Scientist: The surface this minibinder covers is mostly beta strand, with a neighbouring loop and a bit of helix, on a DUF3037 domain-containing protein from Nocardioides.

The target is MTRLSYQYVVLRCVPRPDREEFLNVGVVLYCQSTEFLDVAWRCDRDRLSSFAPSLDVDQVCAALDFVEGVCAGDSRGGTAATKPMGQRFGFLRAPKSTVLQPGPVHGGITAEPARALEHLVERLVG

The starting binder is SEDFERFYGSLSEAQRQELADAYAAAYDKYGGDNTAALQQAFLNFLEKNGIDFAEDEAELIISIFAAFKRYMDYLRAQ

Backbone model:
């Protein structure tokens, strides 16, 4: 039975960085050995608006769309999307001061990265 | 760790050398801070040598690998 080592970060919505409050909205998962890089997310407008009534939810969704482009290596991800996959994950995990921020890098083992990603989103995002 | 000592003690001397060599090769290629790449080398060793863990033992494997990595990195620093 094949087992694969992976890394992931949780994506956090941070409307007010000075308040140090956030809501988890997605997960980016990278499995180097299978060249798997993808994001899964939940962007519920009611949940986000309840969390931060003045939040521009369209900005959060646009940021998630950008992350999807970086993961896929397509034009939505701009210059970052043109890099090798390991460098794309490195960019996505790097500290940022934008509304969408990565949390710490975590690791795990799975037989199937796509399934692990869906399980992580269910468990950590809702 | 008891789990690591039991695991490592169950290996033959040839298997311990094979594992150390696989770890060193991954270390040289990917760097000592690329834990996922080093762990993948460990997982590949388990599969190659027919060392079975149950499907629900992922956390045990992670724990054993963490202890193994500390040991190898200690030896490398000598």
């Amino acid at each position: 039975m094949t087992r694969l080592s992976y890394q992931y970060v949780v994506l956090r919505c941070v409307p007010r960085p000075d308040r140090e409050e956030f809501l988890n909205v997605g997960v980016v998962l990278y499995c180097q050995s299978t060249e798997f890089l993808d994001v899964a997310w939940r962007c519920d407008r009611d949940r986000l608006s309840s969390f931060a009534p003045s939040l521009d939810v369209d900005q959060v969704c646009a940021a998630l769309d950008f992350v999807e482009g970086v993961c896929a290596g397509d034009s939505r991800g701009g210059t970052a999307a043109t890099k090798p996959m390991g460098q794309r994950f490195g960019f996505l995990r790097a500290p940022k001061s934008t509304v969408l921020q990565p949390g710490p890098v975590h690791g795990g083992i799975t037989a199937e990265p796509a399934r692990a990603l869906e399980h992580l989103v269910e468990r950590l995002v809702g | 760790s008891e789990d690591f000592e039991r695991f490592y003690g169950s290996l033959s001397e040839a298997q311990r050398q094979e594992l150390a060599d696989a770890y060193a090769a991954a270390y040289d290629k990917y760097g000592g801070d690329n834990t996922a790449a080093l762990q993948q080398a460990f997982l590949n060793f388990l599969e190659k040598n027919g060392i079975d863990f149950a499907e629900d033992e992922a956390e045990l494997i992670i724990s054993i690998f963490a202890a193994f990595k500390r040991y190898m990195d200690y030896l490398r620093a000598q």

How do they meet?

Colleague: The structures and outcomes here all come from computation, with nothing measured experimentally. The binder's third helix lays A36, Q39, Q40 and L43 along the target's strand around S5. The backbone of binder F53 and A54 hydrogen-bonds to target R3, and binder I61 and I62 rest on target I109.

Scientist: Each round makes substitutions in the running best binder, initially the starting one. Does Y30E/Q40M/E55I disrupt association with the target?

Colleague: Yes, severely, according to the prediction, and no reliable complex emerges. Binder Y30 and E55 only graze the target, but Q40 hydrogen-bonds to the backbone of target R3 and S5. Methionine lacks the amide for that, a plausible cause, though the substitutions aren't tested separately.

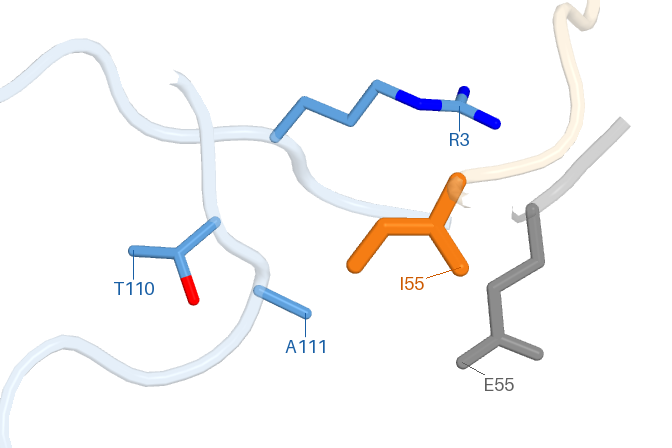
E55I overlaid on the earlier pose near target R3, T110 and A111, with the old side chain gray, the new one orange and target residues blue. In every panel, a dashed line is a polar contact in that particular model; the text goes by what most predictions agree on, which may be fewer bonds.

Scientist: Relative to the running best, is Q40E/F53M a tighter or a looser binder?

Colleague: Far looser in the model, with no dependable placement. Glutamate keeps glutamine's shape but loses its hydrogen-bond donor, so it may suit the target's backbone poorly. Binder F53 bonds to target R3 through its own backbone, though its ring could help hold that loop in place.

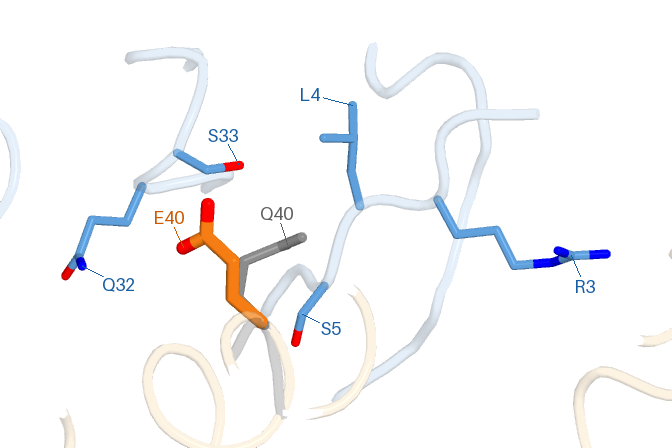
Q40E overlaid on the earlier pose, with target R3, L4, S5, Q32 and S33.

Scientist: Tell me if A36Q compromises binding.

Colleague: It doesn't; predicted binding strengthens, and this becomes the running best. Alanine touched target Q7 and made a backbone hydrogen bond to S5. Glutamine reaches further, packing against target S5, Y6, Y30, C31 and Q32 and bonding to the backbone of Y30 and Q32. Binder N34 also gains a bond to target Q32. Those gains apparently outweigh lost contacts from binder Q39 to target I109 and binder A54 to target R3.

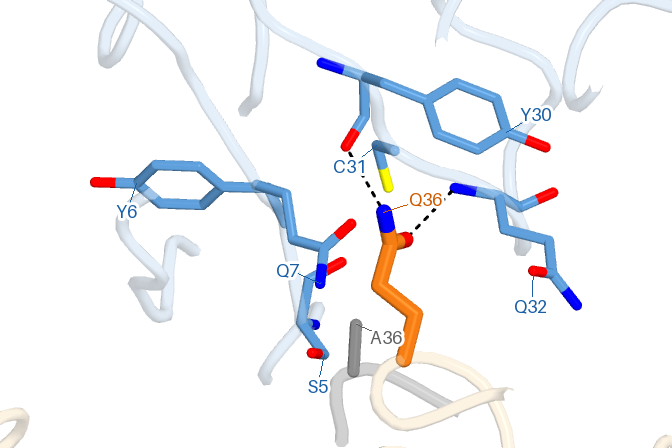
A36Q beside target S5, Y6, Q7, Y30, C31 and Q32.

Scientist: Does L43M disrupt association?

Colleague: Yes, the predicted loss is large, and the binder's position becomes uncertain. Binder L43 nestles among target R3, L4, S5 and I109. Methionine is also hydrophobic, but longer and unbranched, so this spot probably depends on leucine's shape.

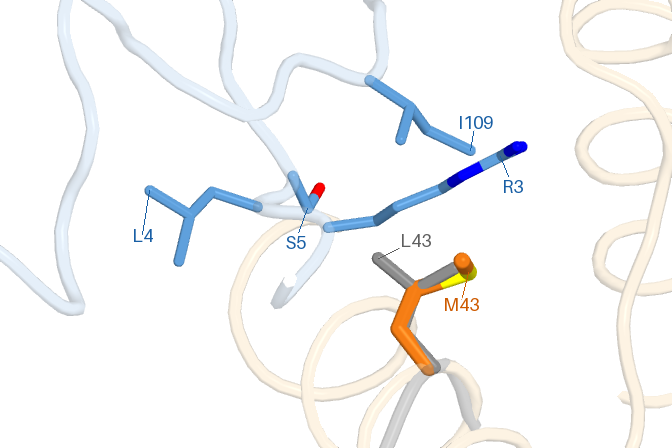
L43M with target R3, L4, S5 and I109.

Scientist: Is N34D/Q36P tighter or looser than the running best?

Colleague: Looser, as modelled. Aspartate loses binder N34's hydrogen bond to target Q32. Proline gives up the bonds to the backbone of target Y30 and Q32, returning to alanine's contacts with target S5 and Q7. Binder Q39 touches target I109 again, apparently without making up the difference.

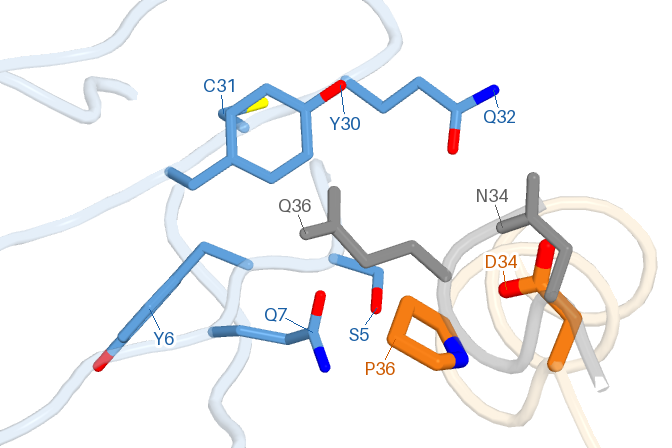
Q36P and N34D near target S5, Y6, Q7, Y30, C31 and Q32.

Scientist: Tell me if A14E/A24N/K29E compromises binding.

Colleague: No, it is predicted to strengthen it, so all three join A36Q in the running best. They sit in the binder's second helix, with no lasting target contact before or after. The binder becomes more negative, but the contacts don't explain the gain.

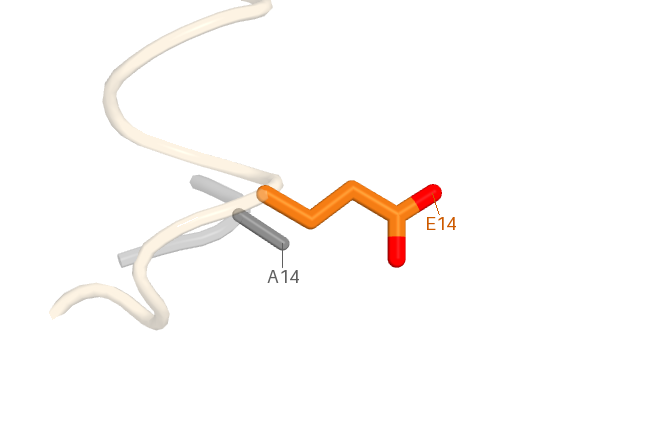
A14E, with no target residue close enough to draw.

Scientist: Does Q36A/L43F/L46H disrupt association?

Colleague: Yes, greatly; the prediction yields no trustworthy complex. Alanine removes binder Q36's reach to the target's backbone, and phenylalanine may crowd the space beside target I109. Binder L46 only brushed target R3. The starting design docked with alanine at 36, so that reversal is unlikely to be the whole explanation.

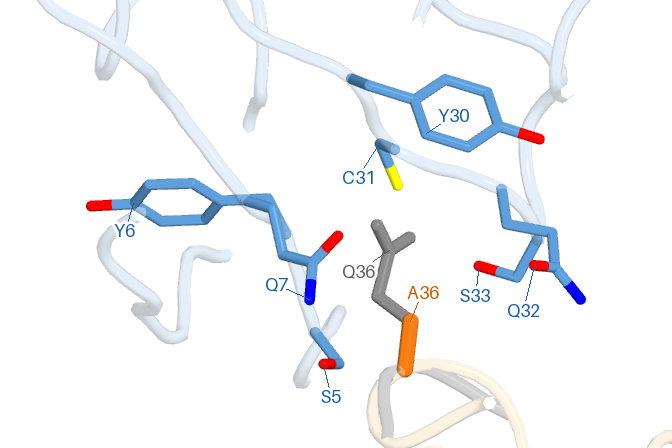
Q36A overlaid on the earlier pose, with target S5, Y6, Q7 and Y30 through S33.

Scientist: Would N34A/L43F/D52N bind more tightly or more loosely?

Colleague: Much more loosely, by prediction, with no clear docking. Alanine can't make binder N34's side-chain bond to target Q32, while binder D52 only skimmed target M1 and R3. The bulky ring at 43 is again a suspect, but it isn't isolated.

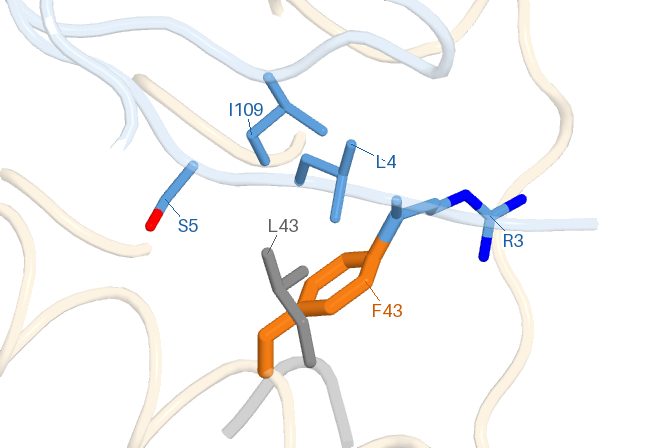
L43F among target R3, L4, S5 and I109.

Scientist: Tell me if Q36N/L43I/F53Y compromises binding.

Colleague: Yes, computed binding falls sharply, leaving the arrangement unresolved. Each substitution looks conservative, yet asparagine shortens the reach toward target Y30 and Q32, isoleucine moves the branch that fits against target L4 and I109, and tyrosine adds a hydroxyl to the loop holding target R3. Any could contribute.

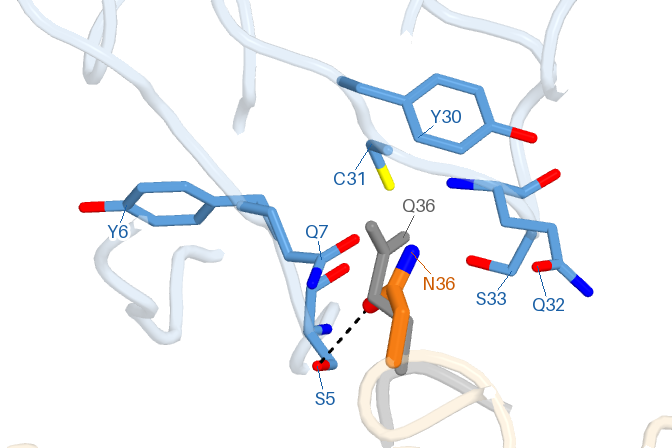
Q36N with target S5, Y6, Q7 and Y30 through S33.

Scientist: Does Q36S/K48E disrupt association?

Colleague: Yes, it is predicted to weaken, though the binder still docks. Serine bonds to target S5 and touches Q7, but seems too short to reach target Y30 and Q32. Binder position 48 stays off the interface. Elsewhere, binder E55 picks up target M1, and binder I62 loses target G108.

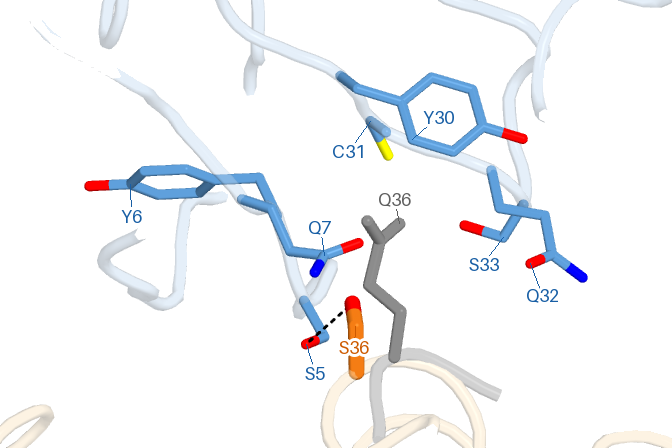
Q36S beside target S5, Y6, Q7 and Y30 through S33.

Scientist: Against the running best, is N34R/E55H/A58R tighter or looser?

Colleague: Far looser in the prediction, which can't place it reliably. Arginine replaces the compact amide bonded to target Q32. Binder E55 had no persistent contact, and A58 only grazed target I109. An arginine at 58 might be crowded or repelled by target R3, but that is conjecture.

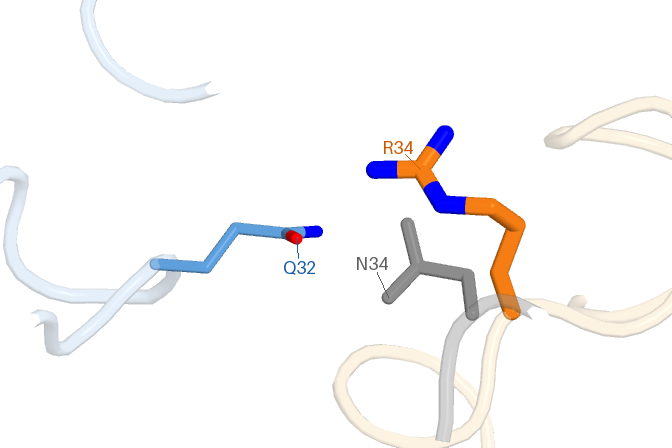
N34R overlaid on the earlier pose beside target Q32.

Scientist: Tell me if Q36F/L43F compromises binding.

Colleague: Yes, heavily in the model, and no convincing complex forms. A ring at 36 can't reproduce glutamine's bonds to the backbone of target Y30 and Q32, and one at 43 may overfill the space by target I109.

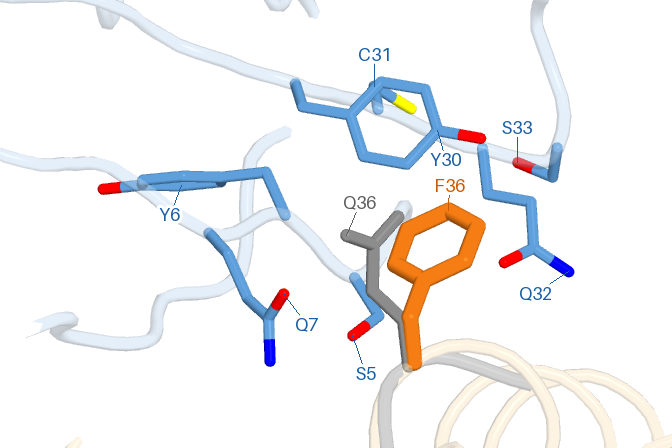
Q36F overlaid on the earlier pose, with target S5, Y6, Q7 and Y30 through S33.

Scientist: Does N34W disrupt association?

Colleague: Yes, this substitution alone brings a large predicted loss and an uncertain placement. Binder N34 lies in the loop before the third helix and bonds to target Q32. Tryptophan probably loses that bond, and its bulk may also disturb the loop.

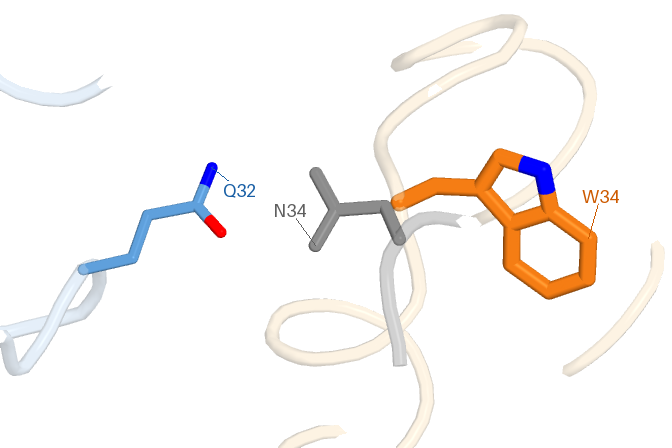
N34W next to target Q32.

Scientist: Is Q39L/Q40A/I62V tighter or looser?

Colleague: It's expected to be far looser, with no well-defined complex. Leucine and alanine remove the amides that bond binder Q39 to target S5 and binder Q40 to the backbone of target R3 and S5. Valine trims the side chain covering target G108 and I109. Their shares of the loss can't be separated.

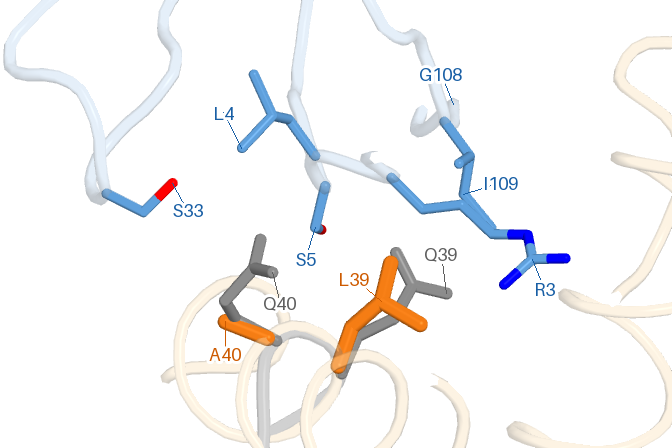
Q40A and Q39L overlaid on the earlier pose, with target R3, L4, S5, S33, G108 and I109.

Scientist: Tell me if Y30N/Q39M compromises binding.

Colleague: Yes, predicted binding weakens. Binder N30 gains a hydrogen bond to target Q32, which the tyrosine hardly reached. Methionine at 39 lies against target S5 and I109 but loses the bond to S5, and binder Q36 lets go of the backbone of target Y30. The losses seem to outweigh the gains.

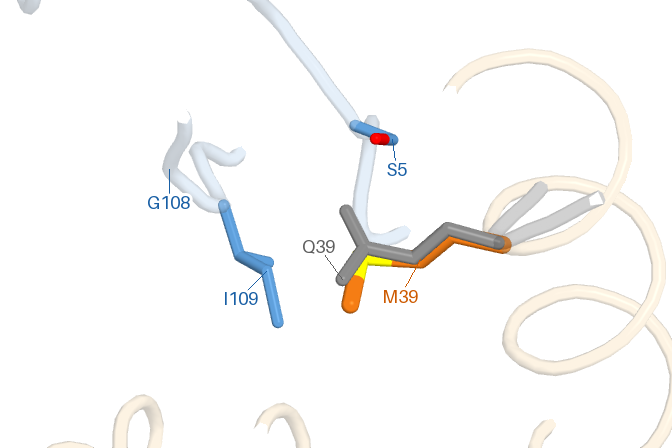
Q39M with target S5, G108 and I109.

Scientist: Does Q40E/L43E/A58E disrupt association?

Colleague: Yes, the modelled drop is large, and the docking is unreliable. Glutamate takes away binder Q40's donor to the target's backbone and puts charge where L43 and, marginally, A58 met target I109. Covering carboxylates with a hydrophobic surface is likely costly, even near target R3.

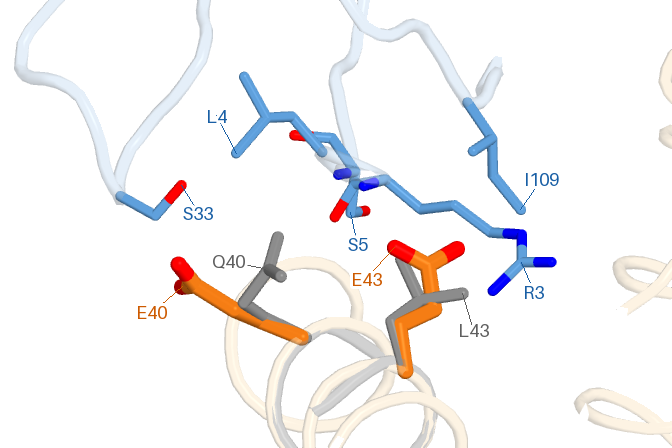
L43E and Q40E overlaid on the earlier pose, with target R3, L4, S5, S33 and I109.

Scientist: Relative to the running best, is A37R/A58N tighter or looser?

Colleague: Far tighter, as predicted, and both are carried forward. The alanines made only glancing contact. Now binder R37 lies against target Q32 and hydrogen-bonds to it, while N58, in the fourth helix, bonds to target R3 and the backbone of I109 and packs against I109. Binder Q36 also bonds to target Q7, binder A54 regains target R3, and binder E55 meets target M1. The new polar groups plausibly secure both ends of the interface, though neither is tested alone.

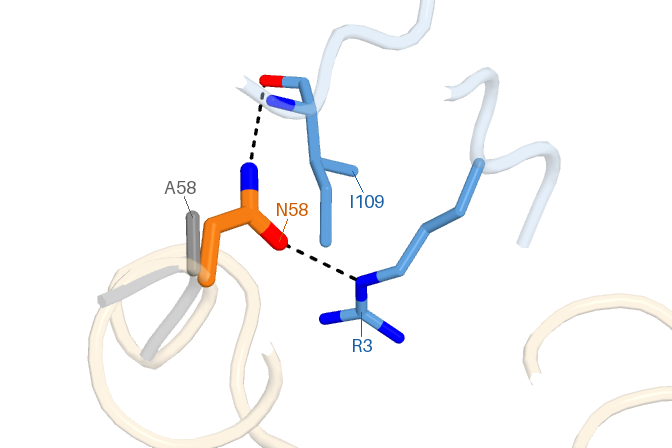
A58N beside target R3 and I109.

Scientist: Tell me if E14S compromises binding.

Colleague: No, predicted binding is about the same, and the running best keeps E14. Neither side chain holds a contact with the target, which suggests this particular charge is dispensable.

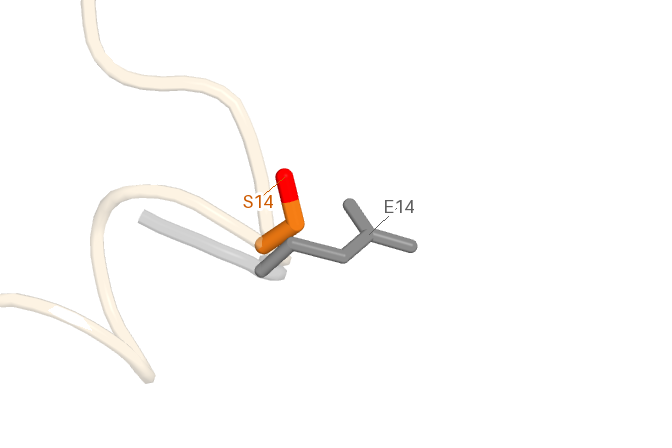
E14S, with no target residue near enough to show.

Scientist: Which design comes out best overall?

Colleague: The one carrying A14E/A24N/K29E/A36Q/A37R/A58N, with a confidently modelled interface and far better predicted binding than the start.

Its sequence is SEDFERFYGSLSEEQRQELADAYNAAYDEYGGDNTQRLQQAFLNFLEKNGIDFAEDENELIISIFAAFKRYMDYLRAQ

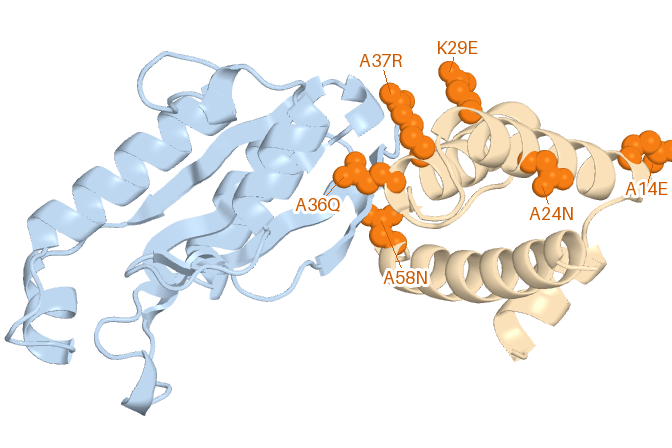
The whole final complex, with the target pale blue, the binder pale orange and side chains that differ from the start as orange spheres.

Scientist: So what does this target want from a binder?

Colleague: The predictions favor amides that reach its backbone and polar side chains, around a closely fitted hydrophobic contact. On the binder, that means Q36 for the backbone of target Y30 and Q32, Q39 for target S5, and Q40 for the backbone of target R3 and S5. Binder N34 and R37 hold target Q32, while binder N58 bridges target R3 and I109. Binder L43, I61 and I62 cover target I109, and the backbone of binder F53 and A54 holds target R3.

The predictions disfavor methionine at binder position 43 and tryptophan at 34, each tried alone. From combined substitutions, they also caution against other replacements for L43, shorter or aromatic side chains at 36, losing the amides at 34, 39 or 40, and long charged side chains at 58.